The surface this binder covers is a small patch of an Lsr2-like protein from Actinomycetes, where a strand bearing two tryptophans runs into a loop and lies beside short helical stretches. It offers aromatic and aliphatic side chains to pack against, along with backbone groups free to form hydrogen bonds.

The target sequence is: MAKIQKVTFVDDLDGHEIDSDDAHTVSWSWLGVDYELDVSSANLDKVENGKVTVAKLLDVSTRVGGRKRATTTRSNSAPSSSSKSSSSPTTEIREWAIGAGYDVAPRGRLPKDIVDAYEAAH

The binder is a nanobody of 123 residues, which starts as: QLQLQESGPGLVKPSETLSLTCTVSGGSISNAIYYWGWIRQPPGKGLEWIGHINSEGMTDYNPSLENRVTISVDTSKNQFSLKLSSVTAADTAVYYCARGNIFSLRYGEYDYRGQGTLVTVSS

The two are predicted to dock like this:
Amino acid sequence: MAKIQKVTFVDDLDGHEIDSDDAHTVSWSWLGVDYELDVSSANLDKVENGKVTVAKLLDVSTRVGGRKRATTTRSNSAPSSSSKSSSSPTTEIREWAIGAGYDVAPRGRLPKDIVDAYEAAH
Amino acid sequence: QLQLQESGPGLVKPSETLSLTCTVSGGSISNAIYYWGWIRQPPGKGLEWIGHINSEGMTDYNPSLENRVTISVDTSKNQFSLKLSSVTAADTAVYYCARGNIFSLRYGEYDYRGQGTLVTVSS
Repeated sequence: MAKIQKVTFVDDLDGHEIDSDDAHTVSWSWLGVDYELDVSSANLDKVENGKVTVAKLLDVSTRVGGRKRATTTRSNSAPSSSSKSSSSPTTEIREWAIGAGYDVAPRGRLPKDIVDAYEAAH
Repeated sequence: QLQLQESGPGLVKPSETLSLTCTVSGGSISNAIYYWGWIRQPPGKGLEWIGHINSEGMTDYNPSLENRVTISVDTSKNQFSLKLSSVTAADTAVYYCARGNIFSLRYGEYDYRGQGTLVTVSS
């Protein structure tokens, strides 16, 4: 008997169920804390165009990282071992892909090609 | 095309307040997804993050500087500013203003940066 894991998305801005093809996980950060929220394409457009305040995003998002990130140089967040405090492997894969030169969207699900490339390199 | 330009005195006396303004052109400071920051590079050292502010007035400061730093925004002038009080020679650096995006792959990573202005703290 085959086991199938089904992931059902709910739009965090309005509470409606989202089809998996229309679901986008938005990753964002503020004050050194990483957040995610799931939205439909329509609500992604609102978030991307700045129509949702940071205060609202904080209210509806889930915290996925427990420590602050620094700027790109001489930051005391430099030890990448702190990435183990991140609960999202997607964040690790996206960061690697950008550094390796892949064309990766800043939010939403990772393309299979990029995930396969990450696994091949690790 | 977005441009960021630092302005202010290049020489500041010890114990006084360093004050810089960043003028934003080719874009709007009011968009909620962007934040506006200050970074600096002391001579012979790497970049040091100072802090940033968004159009809602929410700030984040480097903990090592937070008792001396005030960042403010003036959306009507499309500008934001830095005040660093009680300066010493250790505050001599090239100061840059910058724009970040809350969706950046790394928080505190900026997508645009000014050309920088040298501020020397000296008697």

Residues are numbered sequentially along each chain, not by an antibody scheme. Every structure and outcome here comes from computation, and none has been measured.

All three of the nanobody's binding loops reach the patch in the starting model. Binder Tyr35 from CDR1 joins His52, Asn54 and Met58 from CDR2 around target Trp30, while CDR3 lies along the target from Trp28 to Gly32. Each variant carries two binder mutations and is compared with the template, meaning the best design so far.

The first variant combines Ile33→Leu with Phe103→Tyr. Ile33, in CDR1, only grazes target Val47, Glu48 and Gly50, whereas Phe103, in CDR3, rests against target Trp28, Val47 and Glu48. The predicted effect is strongly unfavorable for binding. The variant cannot be placed reliably on the target, so its contacts are unknown. Tyrosine may bring a hydroxyl into a spot with no partner for it, though the altered branching at position 33 could also be responsible.

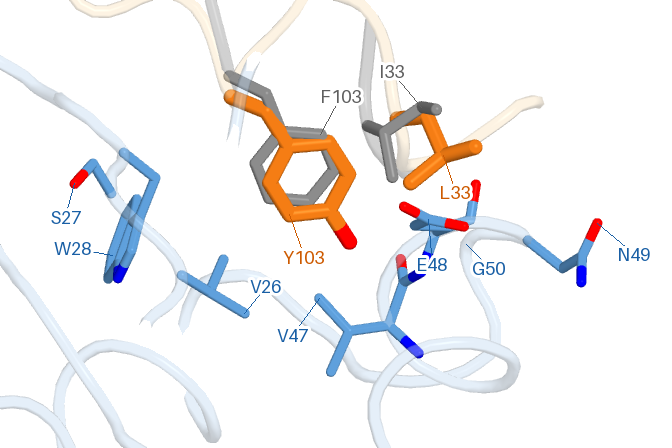
Binder mutations Phe103→Tyr and Ile33→Leu are overlaid near target Trp28, Val47, Glu48 and Gly50, with old side chains gray, new ones orange and target residues blue. Only one of the repeated predictions is pictured each time, with dashes for its possible hydrogen bonds; the discussion ignores those that don't recur across predictions.

Ile33→Leu appears again, now with Ile102→Asn. In CDR3, Ile102 packs against target Trp28 and shares a backbone hydrogen bond with target Ser29. Modelled binding strength seems far lower than for the template, and no dependable pose emerges. Asparagine could still make the backbone bond, but its polar amide is probably a poor cover for a tryptophan ring. Since both variants so far contain Leu33, neither CDR3 mutation can be judged alone.

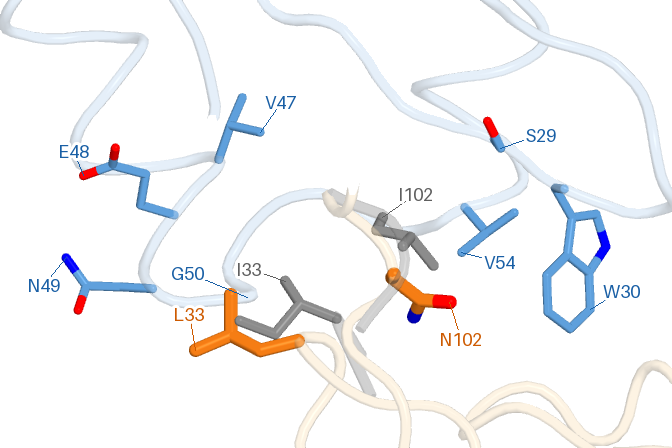
Ile102→Asn and Ile33→Leu are overlaid beside target Ser29, Trp30, Val47 and Val54.

The next pair is Ile33→Phe and Leu105→Asn. Ile33 sits at the rim near target Val47, and Leu105, in CDR3, has no consistent partner on the target. The calculations indicate that the pair disfavors complex formation, and they leave the binder's position uncertain. The old contacts explain little, although a bulky ring at position 33 might disturb the shape of CDR1.

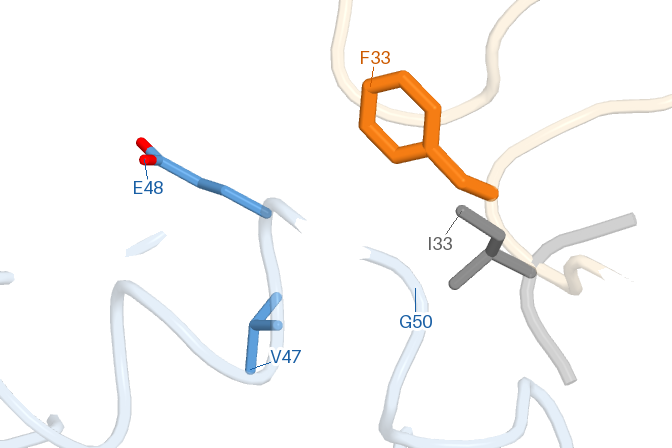
Ile33→Phe is shown with target Val47, Glu48 and Gly50.

Asn31→Tyr comes with His52→Met. Asn31, in CDR1, brushes target Asn49 and Gly50, while His52 leans on target Trp30. Once these mutations are made, the predicted interaction is undermined, with no trustworthy arrangement of the two chains. A flexible methionine may support the tryptophan less well than a flat histidine ring, or the larger residue at position 31 may crowd the rim.

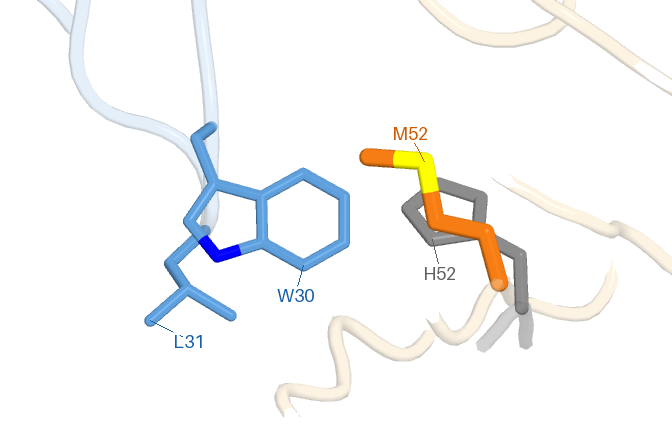
His52→Met appears next to target Trp30 and Leu31.

Ile33→Pro and Tyr35→Leu both fall in CDR1, replacing the light contact near target Val47 and a ring that meets target Trp30. In simulations of the complex, this variant is predicted to bind less favorably than the template, and it finds no convincing pose. Proline restricts the backbone and removes its amide hydrogen, while leucine gives up a broad aromatic face, so either could loosen the loop's fit.

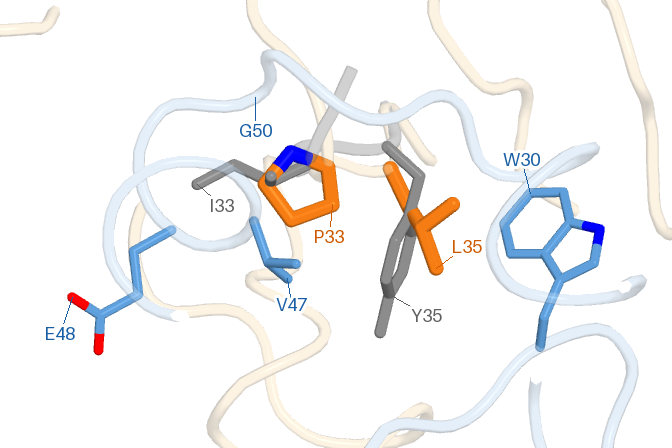
Ile33→Pro and Tyr35→Leu are overlaid near target Trp30, Val47, Glu48 and Gly50.

Still on the starting design, Asn101→Ser and Leu105→Arg alter two CDR3 residues that make no lasting contact with the target. The computed effect is favorable for binding, and both mutations pass into the template. Neither new side chain holds a steady contact either, but the binder shifts its pose. In this template, binder Phe103 also reaches target Val26, and binder Ala32 and Glu56 hydrogen bond to the backbone of target Gly50 and Ala55, respectively. The benefit may be indirect, through loop shape or through replacing an exposed hydrophobic residue with a charged one, and it cannot be assigned to either mutation.

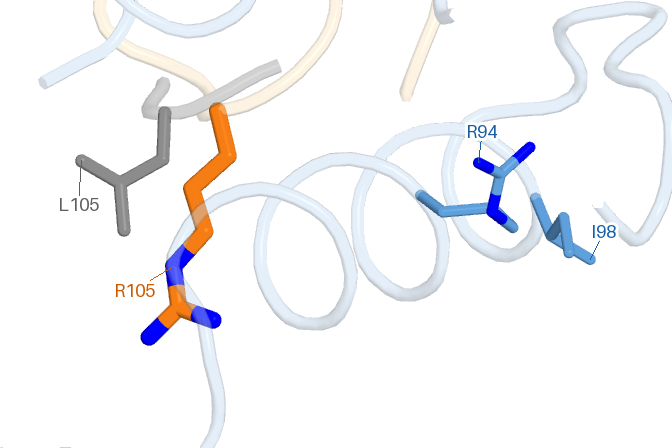
Leu105→Arg is drawn with target Arg94 and Ile98.

On this template, Tyr35→Trp and Tyr107→His exchange two rings. Tyr35 contacts target Trp30. Tyr107, in CDR3, lies across target Ser29, Trp30, Leu31 and Gly32, and hydrogen bonds to the backbone of that leucine. Predicted binding appears much weaker than the template's, and the docking becomes unreliable. Histidine may be too short to reproduce the tyrosine's contacts, and tryptophan may be too large for the cluster around target Trp30.

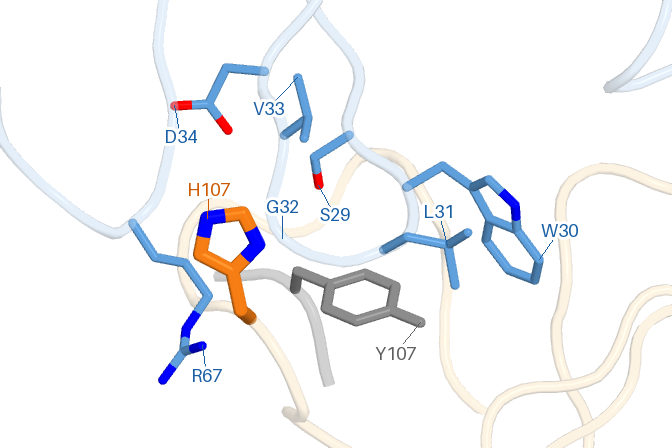
Tyr107→His is overlaid along target Ser29 through Asp34, with target Arg67 also drawn.

Ser104→Arg is paired with Tyr107→Phe. Ser104, in CDR3, makes only glancing contact with target Ser29, and Tyr107 supplies both packing and its bond to target Leu31. The calculations indicate that these changes heavily disfavor complex formation, yielding no clear pose. Phenylalanine keeps the ring and loses only the hydroxyl, which suggests that the hydrogen bond matters. However, a long, charged arginine beside the target strand could be disruptive by itself.

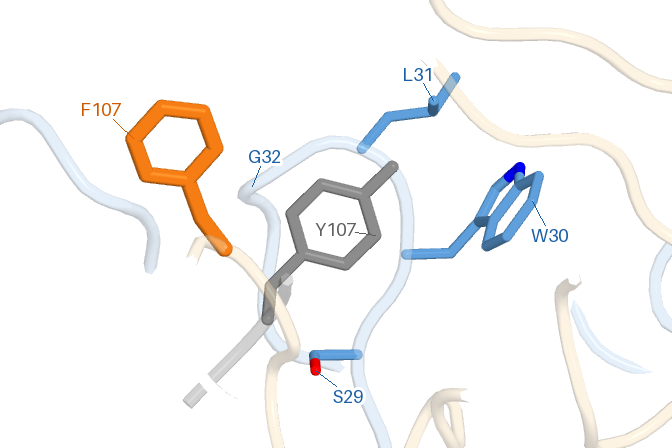
Tyr107→Phe is overlaid beside target Ser29, Trp30, Leu31 and Gly32.

Another variant joins Glu56→Gln to Tyr107→Leu. Glu56, in CDR2, sits against target Thr53 and Val54 and hydrogen bonds to the backbone of target Val54 and Ala55, while Tyr107 covers the loop at target Leu31. With both replaced, the modelled interaction is severely weakened, and no new contacts can be assigned. Backbone amides at the start of a helix suit a negatively charged acceptor, so neutral glutamine may serve less well. Leucine, meanwhile, has neither the ring nor the hydroxyl of tyrosine.

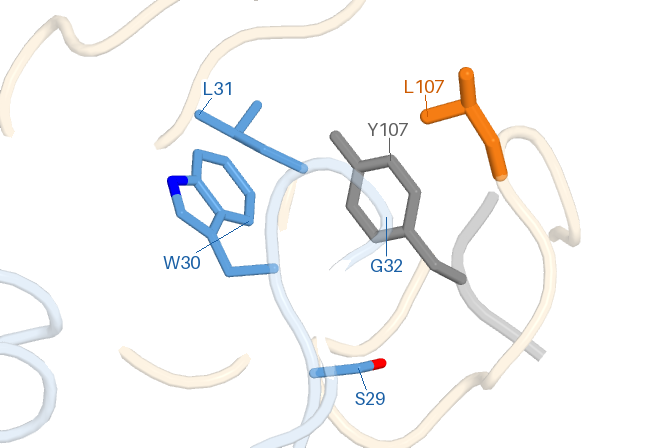
Tyr107→Leu is overlaid against the target stretch from Ser29 to Gly32.

Asn31→Phe and Tyr107→Met change the residue skimming target Asn49 and Gly50 and, again, the tyrosine bonded to target Leu31. In the simulated complex, the variant is predicted to bind far less favorably than the template, and it lacks a well-defined position. Histidine, phenylalanine, leucine and methionine all lack a hydroxyl held at the end of a rigid ring. Their shared outcome points to a need for that combination at position 107, though each comes with a second mutation.

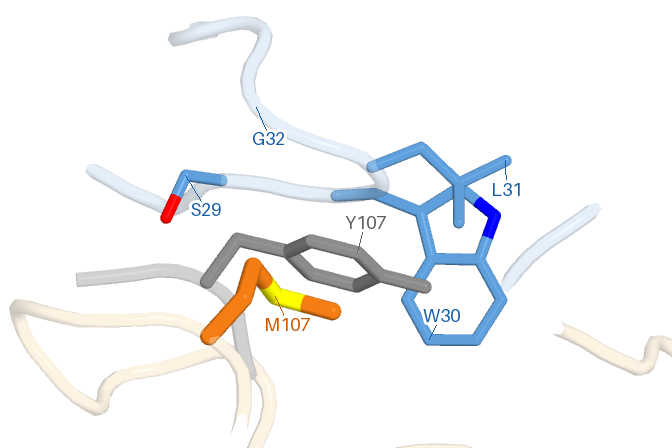
Tyr107→Met is shown alongside target Ser29, Trp30, Leu31 and Gly32.

Asn31→Met accompanies Phe103→Trp. Asn31 is peripheral, near target Asn49, whereas Phe103 nestles among target Val26, Trp28, Val47 and Glu48. The expected effect on binding is highly unfavorable, and the model offers no secure placement. Both tyrosine and tryptophan add bulk and a polar group at position 103, so a snug site suited to phenylalanine would fit both results, without ruling out their companion mutations.

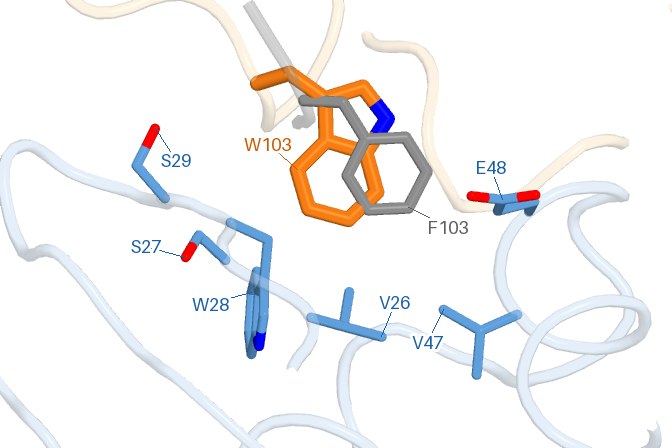
Phe103→Trp is overlaid among target Val26, Trp28, Val47 and Glu48.

Ala32→Leu and Asp60→Ser act on separate parts of the patch. Ala32, in CDR1, lies against target Gly50, backbone bonded to backbone, and Asp60, in CDR2, touches target Leu31. Computed binding strength falls far below the template's, with the pose unresolved. Such a close backbone approach may leave no room for leucine, while serine gives up the charge and some of the reach of aspartate.

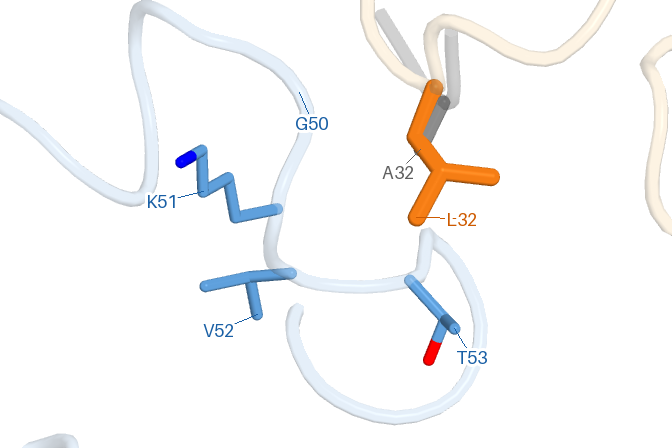
Ala32→Leu is overlaid near target Gly50, Lys51, Val52 and Thr53.

Met58→Ile and Ile102→Ser replace two hydrophobic contacts, the first with target Trp30 and Val54 and the second with target Trp28. According to the calculations, complex formation is greatly disfavored, and no credible binding geometry remains. Serine, like asparagine earlier, makes position 102 polar and probably leaves the tryptophan poorly covered. Isoleucine branches near the backbone and may not extend as methionine does.

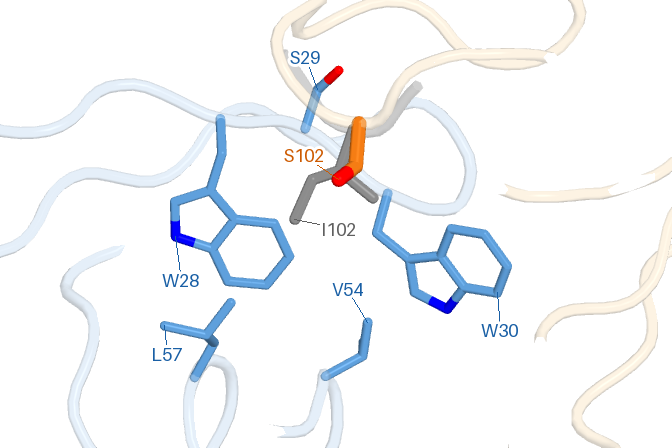
Ile102→Ser is overlaid by target Trp28, Ser29, Trp30, Val54 and Leu57.

Asn54→Leu is made together with Arg106→Ile. Asn54 rests on target Trp30, and Arg106, in CDR3, has no persistent target contact. Once the pair is introduced, the predicted interaction is greatly strengthened, and this variant becomes the template. Leu54 packs against both Trp30 and Val54 of the target, while Ile106 still has no regular partner. The pose shifts, bringing binder Met58 onto target Leu58 and binder Ile102 onto target Val54. Replacing an amide with a similarly sized hydrocarbon plausibly completes a hydrophobic cluster spanning the target's strand and helix, although Ile106 may contribute indirectly.

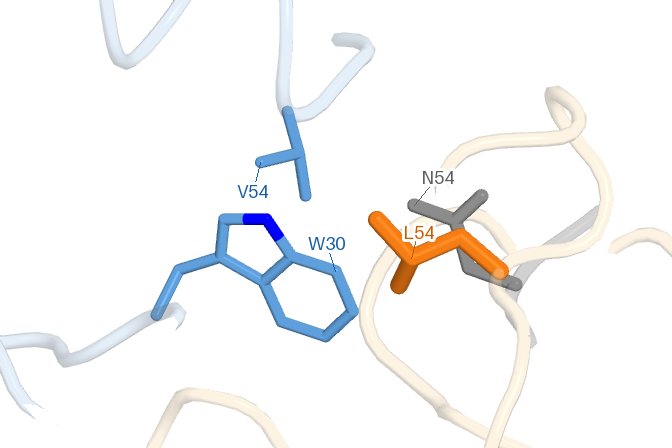
Asn54→Leu is overlaid beside target Trp30 and Val54.

Met58→Val and Asp60→Thr place two β-branched residues in CDR2. In the template, Met58 touches target Trp30, Val54 and Leu58, and Asp60 meets target Leu31 and forms a salt bridge with target Arg69. From the simulations, this variant is expected to bind much less favorably than the template, and it cannot be positioned with confidence. Valine is probably too short to span methionine's contacts, and neutral threonine cannot keep the salt bridge, so either loss could matter.

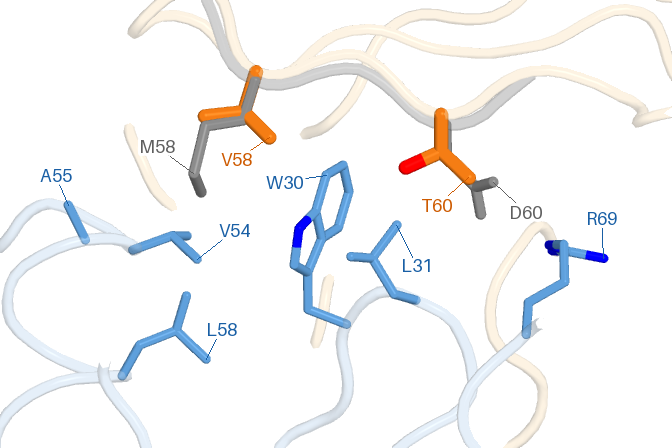
Met58→Val and Asp60→Thr are overlaid near target Trp30, Leu31, Val54, Leu58 and Arg69.

The best design overall therefore carries Asn54→Leu, Asn101→Ser, Leu105→Arg and Arg106→Ile. It is predicted to bind far better than the starting nanobody, and its interface is modelled with confidence.

Its sequence is: QLQLQESGPGLVKPSETLSLTCTVSGGSISNAIYYWGWIRQPPGKGLEWIGHILSEGMTDYNPSLENRVTISVDTSKNQFSLKLSSVTAADTAVYYCARGSIFSRIYGEYDYRGQGTLVTVSS

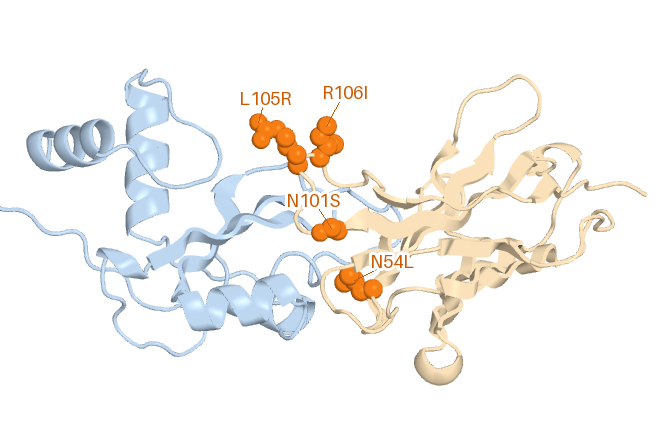
The whole final complex shows the target in pale blue and the binder in pale orange, with side chains that differ from the start as orange spheres.

Against this target, the predictions favor a largely hydrophobic cover for target Trp30 and Val54, built from binder rings at Tyr35 and His52, an aliphatic Leu54 and a long, flexible Met58. Target Trp28 appears best served by nonpolar binder residues shaped like Ile102 and Phe103. Around this core, binder Tyr107 bonds to the backbone of target Leu31, binder Glu56 to that of target Val54 and Ala55, and a small binder Ala32 to that of target Gly50. Binder Asp60 pairs with target Arg69, against which the nanobody's framework Trp49 also packs.

Because the mutations come in pairs, each preference remains an inference. Taken together, the predictions argue against replacing binder Tyr107, enlarging positions 32 or 103, making 102 polar, shortening 58 or neutralizing 56 or 60, and they give no support to changing Ile33. They favor keeping those residues while extending hydrophobic contact at position 54, with room for change at CDR3 positions 101, 105 and 106, which make no steady contact with the target.